Substitutions in a minibinder against inosose dehydratase

The target is inosose dehydratase from Halobacteria, or possibly one domain of it.

Target sequence: MARTAIQLYTLRGIDQPLPDVLRAVGETSFDAVEFAHRVGDADLKAVVEALEETDLEVAAAHVGLDRLESEHEETTAFYAELGCTDLVVPWLDPSNFESEEAVGAVAERLNQTAAALDGRGFCLHYHNHDQEFVDCGDRTAVDELLERTDDSIGFEIDLGWANAAGGDPVDLFDRYGDRITHVHFADADSESMSCVELGEGDLDLDACVEAAHDASIEWHIYEHDEPTNPHESLLYGAQTLDSFR

Starting binder sequence: MSEFVEEARQARTVDEIVEAIERLAPENAILRRYARDAVENAFEGLGDEEIDDERRQEAIEIALRYLNQ

Backbone model:
């Protein structure tokens, strides 16, 4: 049975300290959060206390690849304090996906980083946007990336961006279900290439929910990049992902 | 000089630079988003902290990598 989380980037517009945002998440049916940004050292104790008070788990944390390469010891020590051992590279410049050679170079960086993290009990994952769905020789860059990275590296699929970029999320579940570890339930309008509320874009949401269940994906994560009202999106995301269980 | 550069030079934080990106490139949502994402990725954790002139110029240059295409 899938557990549900909210990507905290969704809530960045709430003008309250992060511990209070976590307490608000704790009043919903979400089981967990996913961190979008490094928490400041001064705030770490209060964030840990809020996670304990709410019984919220941490599904993953987004961390830039450059930071993982240069500071993985400090980064892993920091996220261990938050109870998180799953780190996700959330974004790489589009130039990394423009050729098989560029993808191969990124895959090698990811493989080396994953090996370093594994030695510390951490798992590395990659999160797509739209830039990974460009043609790369005989297949897309995301296909090339998944084929060239170690099987231990998870894939956090963003449904909205994959679909809006011309990919087929259901086909990705069929082909890479054993690599997919987390699903971002997020939506986008493919004509404008902009994030919209889940269910209001071009995504065949029912088909994606079925595919995620068929692949037995453990983490279902709600995200909206630019919510008009983040408080409403918090409640909507919780109710909507509950309805998928 | 572009409107983005003029506004961004007055920014006190990375968040204000991101806000300028969002206002100044509405027609090209892809490049606007890439500029936002690149700046946020480079300044991880500093969004609401006051930045000095050197960091402000760095953020501007990162954004222009995308906004000038």
């Amino acid at each position: 049975m899938a557990r549900t989380a909210i990507q905290l980037y969704t809530l960045r517009g709430i003008d309250q300290p992060l511990p209070d945002v976590l307490r608000a998440v704790g009043e919903t049916s979400f089981d967990a959060v996913e961190f979008a940004h490094r928490v400041g050292d001064a705030d770490l104790k209060a964030v840990v206390e809020a996670l304990e008070e709410t019984d919220l788990e941490v599904a993953a944390a987004h961390v830039g690849l450059d930071r993982l390469e240069s500071e993985h010891e400090e980064t892993t020590a920091f996220y261990a304090e938050l109870g998180c051992t799953d780190l996700v590279v959330p974004w790489l410049d589009p130039s990394n996906f423009e050729s098989e050679e560029a993808v191969g170079a990124v895959a090698e960086r990811l493989n080396q980083t994953a090996a370093a993290l594994d030695g510390r009990g951490f798992c590395l994952h990659y999160h797509n946007h739209d830039q990974e769905f460009v043609d790369c020789g005989d297949r897309t860059a995301v296909d090339e990336l998944l084929e060239r990275t170690d099987d231990s590296i998870g894939f956090e699929i963003d449904l909205g961006w994959a679909n809006a970029a011309g990919g087929d999320p259901v086909d990705l579940f069929d082909r890479y279900g054993d690599r997919i570890t987390h699903v971002h339930f997020a939506d986008a309008d493919s004509e404008s290439m902009s994030c919209v509320e889940l269910g209001e874009g071009d995504l065949d949401l029912d088909a994606c929910v079925e595919a995620a269940h068929d692949a037995s994906i453990e983490w279902h994560i709600y995200e909206h990049d630019e919510p008009t009202n983040p408080h409403e999106s918090l409640l909507y995301g919780a109710q909507t992902l509950d309805s998928f269980r | 000089m572009s409107e983005f550069v003029e506004e961004a030079r007055q920014a006190r934080t990375v968040d204000e630079i991101v806000e300028a990106i969002e206002r100044l490139a509405p027609e090209n949502a892809i490049l606007r988003r890439y500029a936002r994402d690149a700046v946020e990725n480079a300044f991880e954790g500093l969004g609401d902290e006051e930045i000095d002139d050197e960091r402000r110029q760095e953020a501007i240059e990162i954004a222009l990598r995308y906004l000038n295409q």

All structures and changes in binding described here are computed, and none has been checked by measurement.

The first trial makes I30L and Y34S in the binder's third helix. Ile30 rests on the target's Met193, while Tyr34 lies against the target's Pro94, Asp130 and Gln131 and hydrogen-bonds to Asp130. With both applied, predicted binding is greatly reduced, and the binder cannot be placed reliably. Losing the tyrosine's ring and long reach seems the larger insult, although the two substitutions cannot be separated.

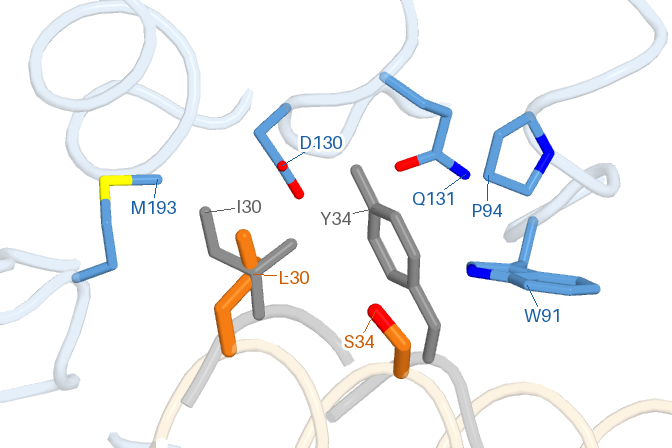
Y34S and I30L near the target's Pro94, Asp130, Gln131 and Met193, with old side chains gray, new ones orange and target residues blue. Here and below, any dashes link polar atoms that lie close in one sampled model; the text goes by what most predictions agree on, which may be fewer bonds.

Trial 2 pairs R36S with Y66K. The binder's Arg36 forms salt bridges with the target's Asp225 and Glu226, despite the like charge of nearby Arg12, and Tyr66 touches and hydrogen-bonds to the target's Asp93. The variant is expected to bind far more loosely than the starting design. No dependable pose emerges. Serine cannot replace those salt bridges and lysine offers no aromatic face, so either could be responsible.

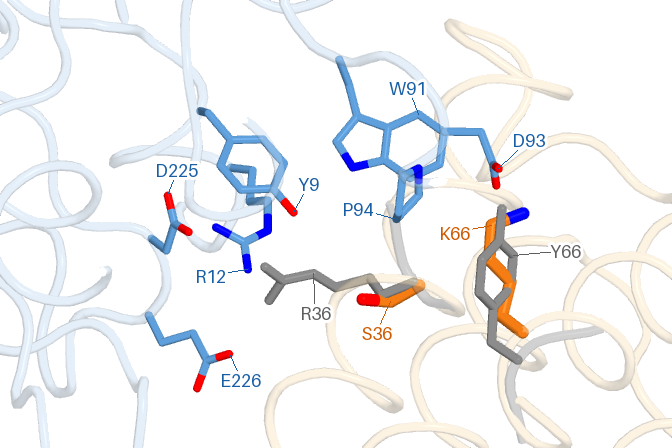
R36S and Y66K laid onto the earlier pose, near the target's Asp93, Asp225 and Glu226.

Trial 3 combines D48S, at a loop residue with no steady contact, with Y66F, which removes the hydroxyl that bonds to the target's Asp93. The pair is predicted to enhance affinity and becomes the current lead. Ser48 grazes the target's Asp41, and Phe66 settles on its Pro94. The binder's Arg65 now forms a salt bridge with Asp93, and its Glu44 reaches the target's Val63. Asp93 may be better served by a charged partner, though removing an acid near Asp41 could also contribute.

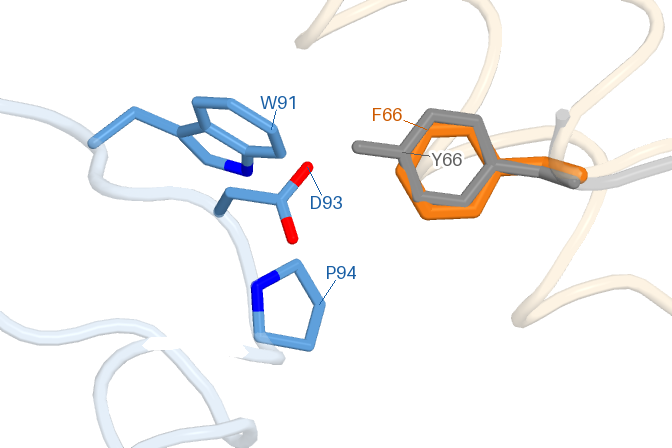
Y66F beside the target's Trp91, Asp93 and Pro94.

Next come R33Y and L46D. The binder's Arg33 pairs with the target's Asp130 and lies against Trp161, while Leu46 only brushes the target's Asp41. With these in place, computed binding falls steeply, and the complex has no well-defined arrangement. Arginine can satisfy an acid and an aromatic ring at once, whereas tyrosine lacks the charge. The new aspartate may also be repelled by Asp41.

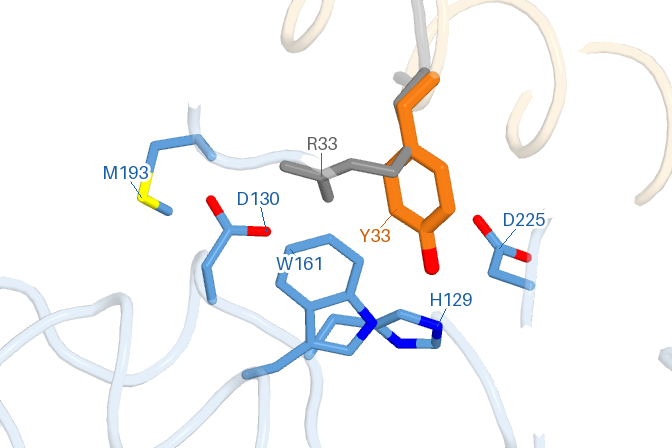
R33Y laid onto the earlier pose, near the target's Asp130 and Trp161.

Trial 5 makes R32K and A38W. The binder's Arg32 is at the fringe of the target's Glu226, and Ala38 sits directly against the target's Trp91. Once they are applied, modelled binding is much weaker, and no pose can be trusted. Since R32K keeps its charge, I suspect that tryptophan overfills the space left for alanine's methyl group, but neither was tried alone.

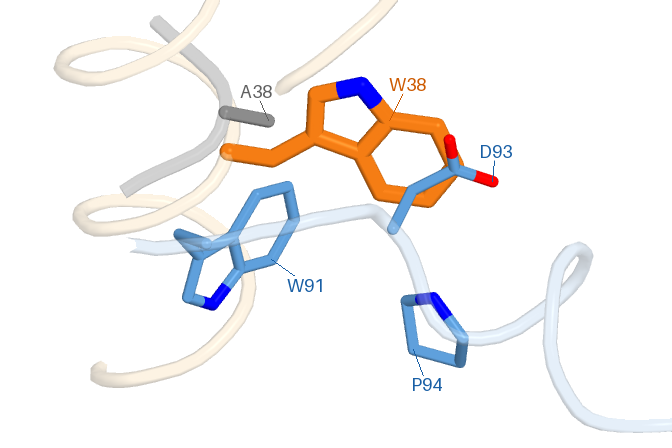
A38W beside the target's Trp91, Asp93 and Pro94.

In trial 6, E22F replaces a glutamate that pairs with the target's Arg12 in the current lead, and F66D replaces the ring on the target's Pro94. Predictions mark this variant as far looser than the current lead. Phe22 just skims the target's Glu226, Asp66 sits close to the like-charged Asp93, and the binder's Arg65 loses its bridge to that acid. Lost ion pairs, lost packing and new repulsion plausibly add up.

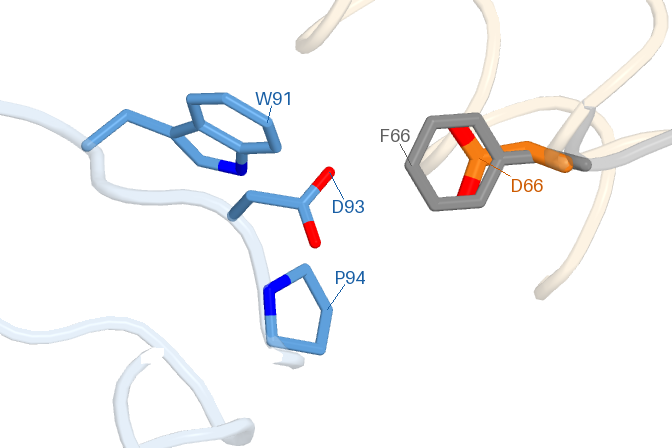
F66D near the target's Trp91, Asp93 and Pro94.

Trial 7 tests R36K with F66Y. Besides its salt bridges, the binder's Arg36 now touches and hydrogen-bonds to the target's Tyr9, and Phe66 still covers Pro94. The combination is computed to reduce affinity. Lys36 keeps Glu226 but loses Asp225 and Tyr9, suggesting that an amine cannot span what the broad guanidinium does. Tyr66 returns to the target's Asp93, and the Arg65 bridge disappears. The binder's Tyr34 also leaves Gln131, and its Glu22 approaches the like-charged Glu226, so the cost may be shared.

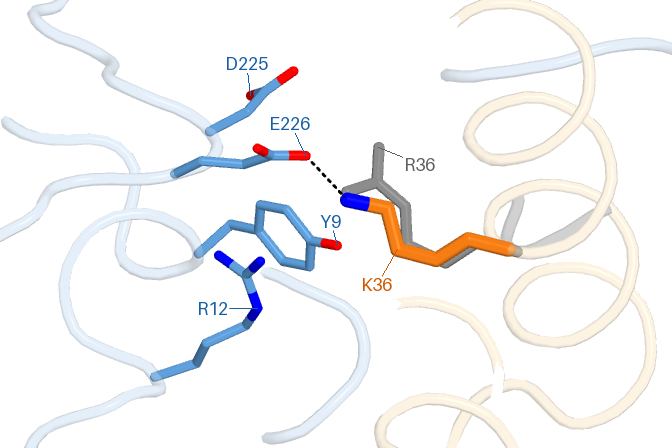
R36K among the target's Tyr9, Arg12, Asp225 and Glu226.

Trial 8 brings E44N and G47E to the loop after the third helix. Glu44 contacts the target's His37 and Val63 and hydrogen-bonds to the backbone of Gly64, while Gly47 lightly meets the target's Asp41. With both in place, predicted binding stays about level, and the current lead is kept. Asn44 retains only His37. Glu47 hydrogen-bonds to His37 and, through a backbone bond, to Asp41, as Ser48 also does with Asp41. These gains may offset the lost contacts and the acid placed beside Asp41.

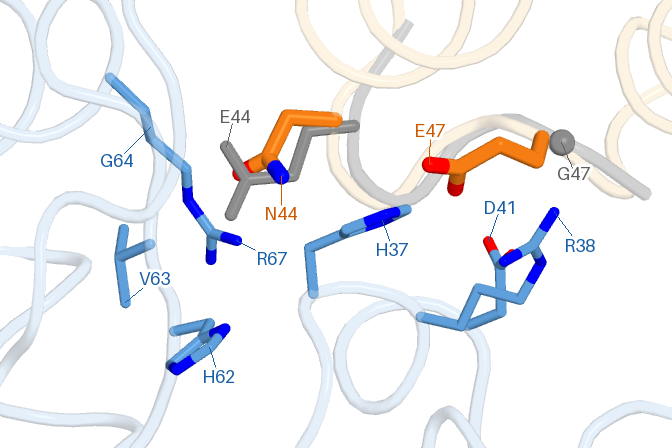
E44N and G47E near the target's His37, Asp41, Val63 and Gly64.

Trial 9 is E40Y alone. The binder's Glu40 lies against the target's Tyr9 and His37 and hydrogen-bonds to Tyr9. With it applied, binding is expected to weaken. Tyr40 touches both rings but makes no hydrogen bond, so packing alone apparently cannot replace a well-placed carboxylate.

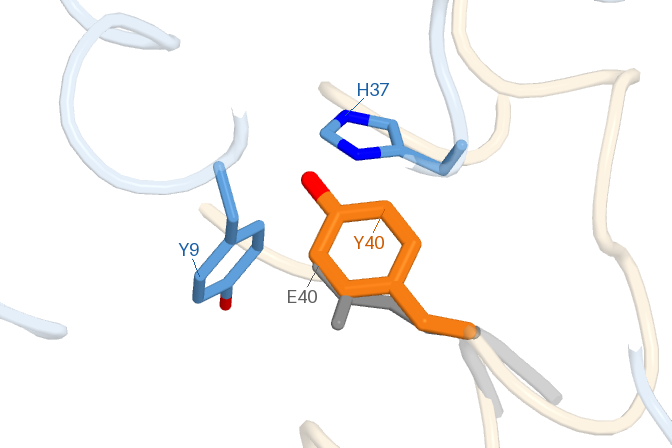
E40Y beside the target's Tyr9 and His37.

Trial 10 changes the binder's loop with E44L and G45K. Glu44 holds the target's His37, Val63 and Gly64 backbone, and Gly45 passes close to the target's His37, Gly40 and Asp41. The model puts this variant far below the current lead in affinity. Leu44 keeps the packing without the hydrogen bond, and Lys45 only glances off the target's Asp41 and Glu74. Asn44 also lacked that bond in a tolerated variant, so the loop may need glycine's flexibility, though the contacts leave this unsettled.

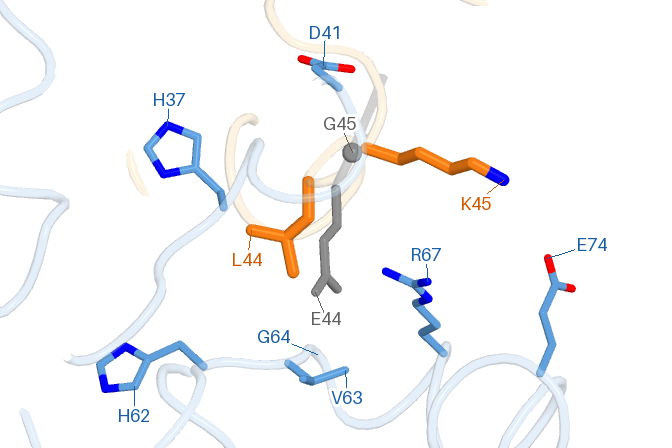
E44L and G45K near the target's His37, Asp41, Val63, Gly64 and Glu74.

Trial 11 joins A29L to E40Y. The binder's Ala29 is marginally in contact with the target's Ser192 and Ser194, and Glu40 engages Tyr9 and His37 as before. The predicted effect is a loss of affinity. Leu29 gains nothing with the serines, and Tyr40 touches only Tyr9. E40Y was unfavorable alone and is probably explanation enough.

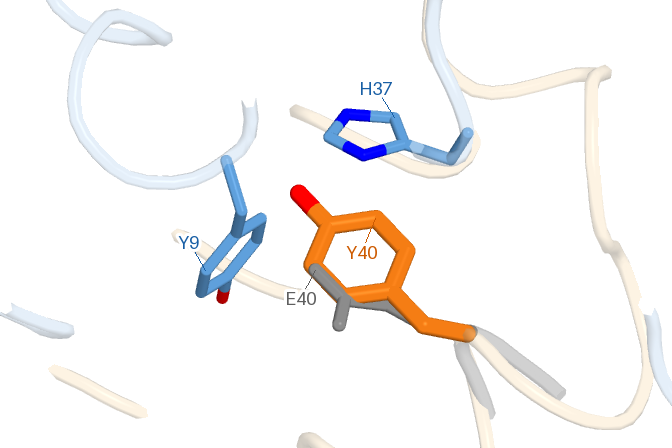
E40Y near the target's Tyr9 and His37.

Trial 12 makes D37L and S48K. The binder's Asp37 touches and hydrogen-bonds to the target's Trp91, and Ser48 grazes Asp41. With these in place, computed binding holds roughly steady, and neither is carried forward. Leu37 still lies on Trp91, while Lys48 remains peripheral. The binder's Tyr34 gains contact with Trp91 as its Asn41 loses it, and Arg36 lets go of Asp225. The aspartate's hydrogen bond seems dispensable, perhaps because nonpolar contact compensates.

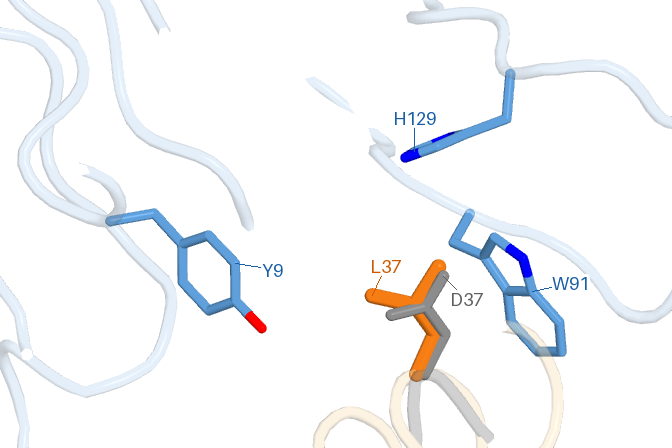
D37L near the target's Tyr9, Trp91 and His129.

Trial 13 couples E40R, at the glutamate bound to the target's Tyr9 and His37, with R65V, at the arginine paired with its Asp93. With both applied, predicted binding drops sharply. Arg40 keeps a hydrogen bond to Tyr9 but leaves His37, the binder's Arg36 loses its own bond to Tyr9, and Val65 makes no lasting contact. The charge reversal and the missing salt bridge could both matter.

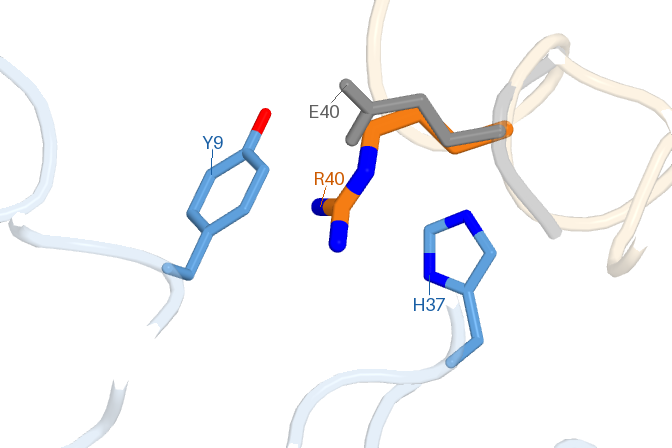
E40R beside the target's Tyr9 and His37.

Trial 14 is D37Y alone, replacing the binder aspartate that touches and hydrogen-bonds to the target's Trp91. It is predicted to bind more tightly and becomes the current lead. Tyr37 reaches the target's Tyr9, Trp91 and His129, and both touches and hydrogen-bonds to Asp225. The binder's Tyr34 and Phe66 also meet Trp91, although Tyr34 leaves Gln131 and the binder's Asn41 leaves Trp91. Tyrosine seems to fill an aromatic pocket with a polar far end, which aspartate and leucine are too short to span.

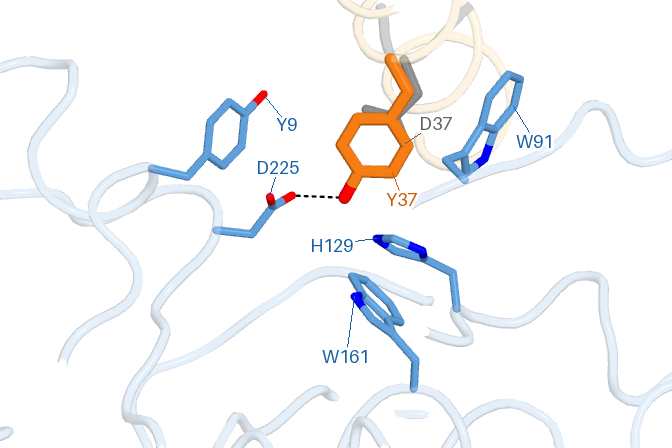
D37Y among the target's Tyr9, Trp91, His129 and Asp225.

Trial 15 makes D15S and E40D. The binder's Asp15 sits near the like-charged Asp41 of the target, and Glu40 still engages Tyr9 and His37. The pair is computed to lower affinity. Ser15 has no steady contact. Asp40 keeps the Tyr9 hydrogen bond and His37 contact and gains a salt bridge to the target's Arg38, but no longer lies against Tyr9. The binder's Ala38 and Phe66 come off Trp91, despite new contacts from its Arg33, Asn41 and Glu44. The shorter acid may shift the helix, though D15S cannot be excluded as a cause.

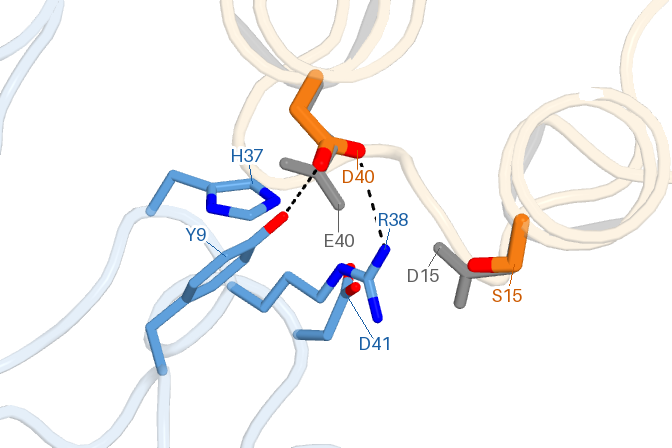
E40D and D15S near the target's Tyr9, His37, Arg38 and Asp41.

Trial 16 is N28P, at a binder loop residue with no steady target contact. With it in place, predicted binding is essentially unchanged, and the current lead stands. Pro28 is likewise clear of the target, which probably explains the tolerance, although the binder's Phe66 loses contact with Trp91.

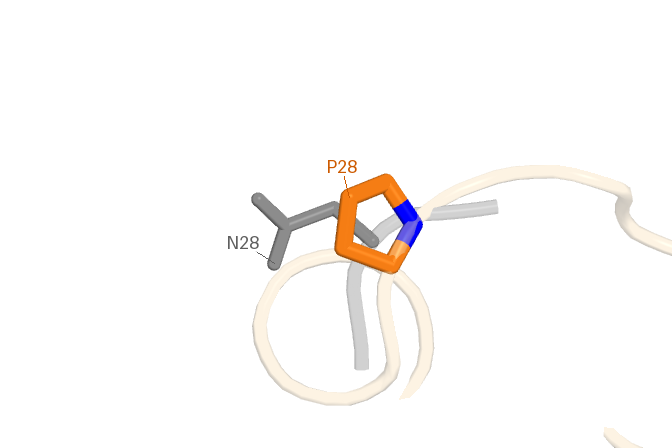
N28P, with no target residue close enough to be drawn.

The best design overall comes from trial 14 and carries D37Y, D48S and Y66F. It is predicted to bind far better than the starting design, with a confidently modelled interface in which Ser48 hydrogen-bonds to the target's Asp41.

Final binder sequence: MSEFVEEARQARTVDEIVEAIERLAPENAILRRYARYAVENAFEGLGSEEIDDERRQEAIEIALRFLNQ

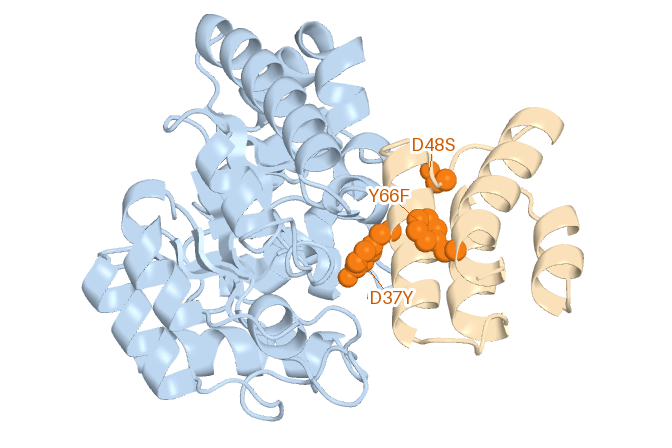
The final complex, with the target pale blue, the binder pale orange and side chains that differ from the start shown as orange spheres.

The predictions favor a binder whose third helix surrounds the target's Trp91 and supplies partners for the nearby acids. The clearest preferences, from single substitutions, are tyrosine at binder position 37, reaching to Asp225, and glutamate over tyrosine at 40, against Tyr9 and His37. Paired substitutions suggest keeping Tyr34 and Phe66 around Trp91 and Pro94, a small residue at 38, Ile30 on Met193 and glycine at 45. They also favor arginine at 33 for Asp130 and Trp161, at 36 for Asp225 and Glu226, and at 65 for Asp93, with Glu22 facing Arg12. Positions 28, 47 and 48 look more forgiving. The predictions argue against bulk at 38, an acid beside Asp93, giving up the interface arginines, and shortening or reversing the charge of Glu40.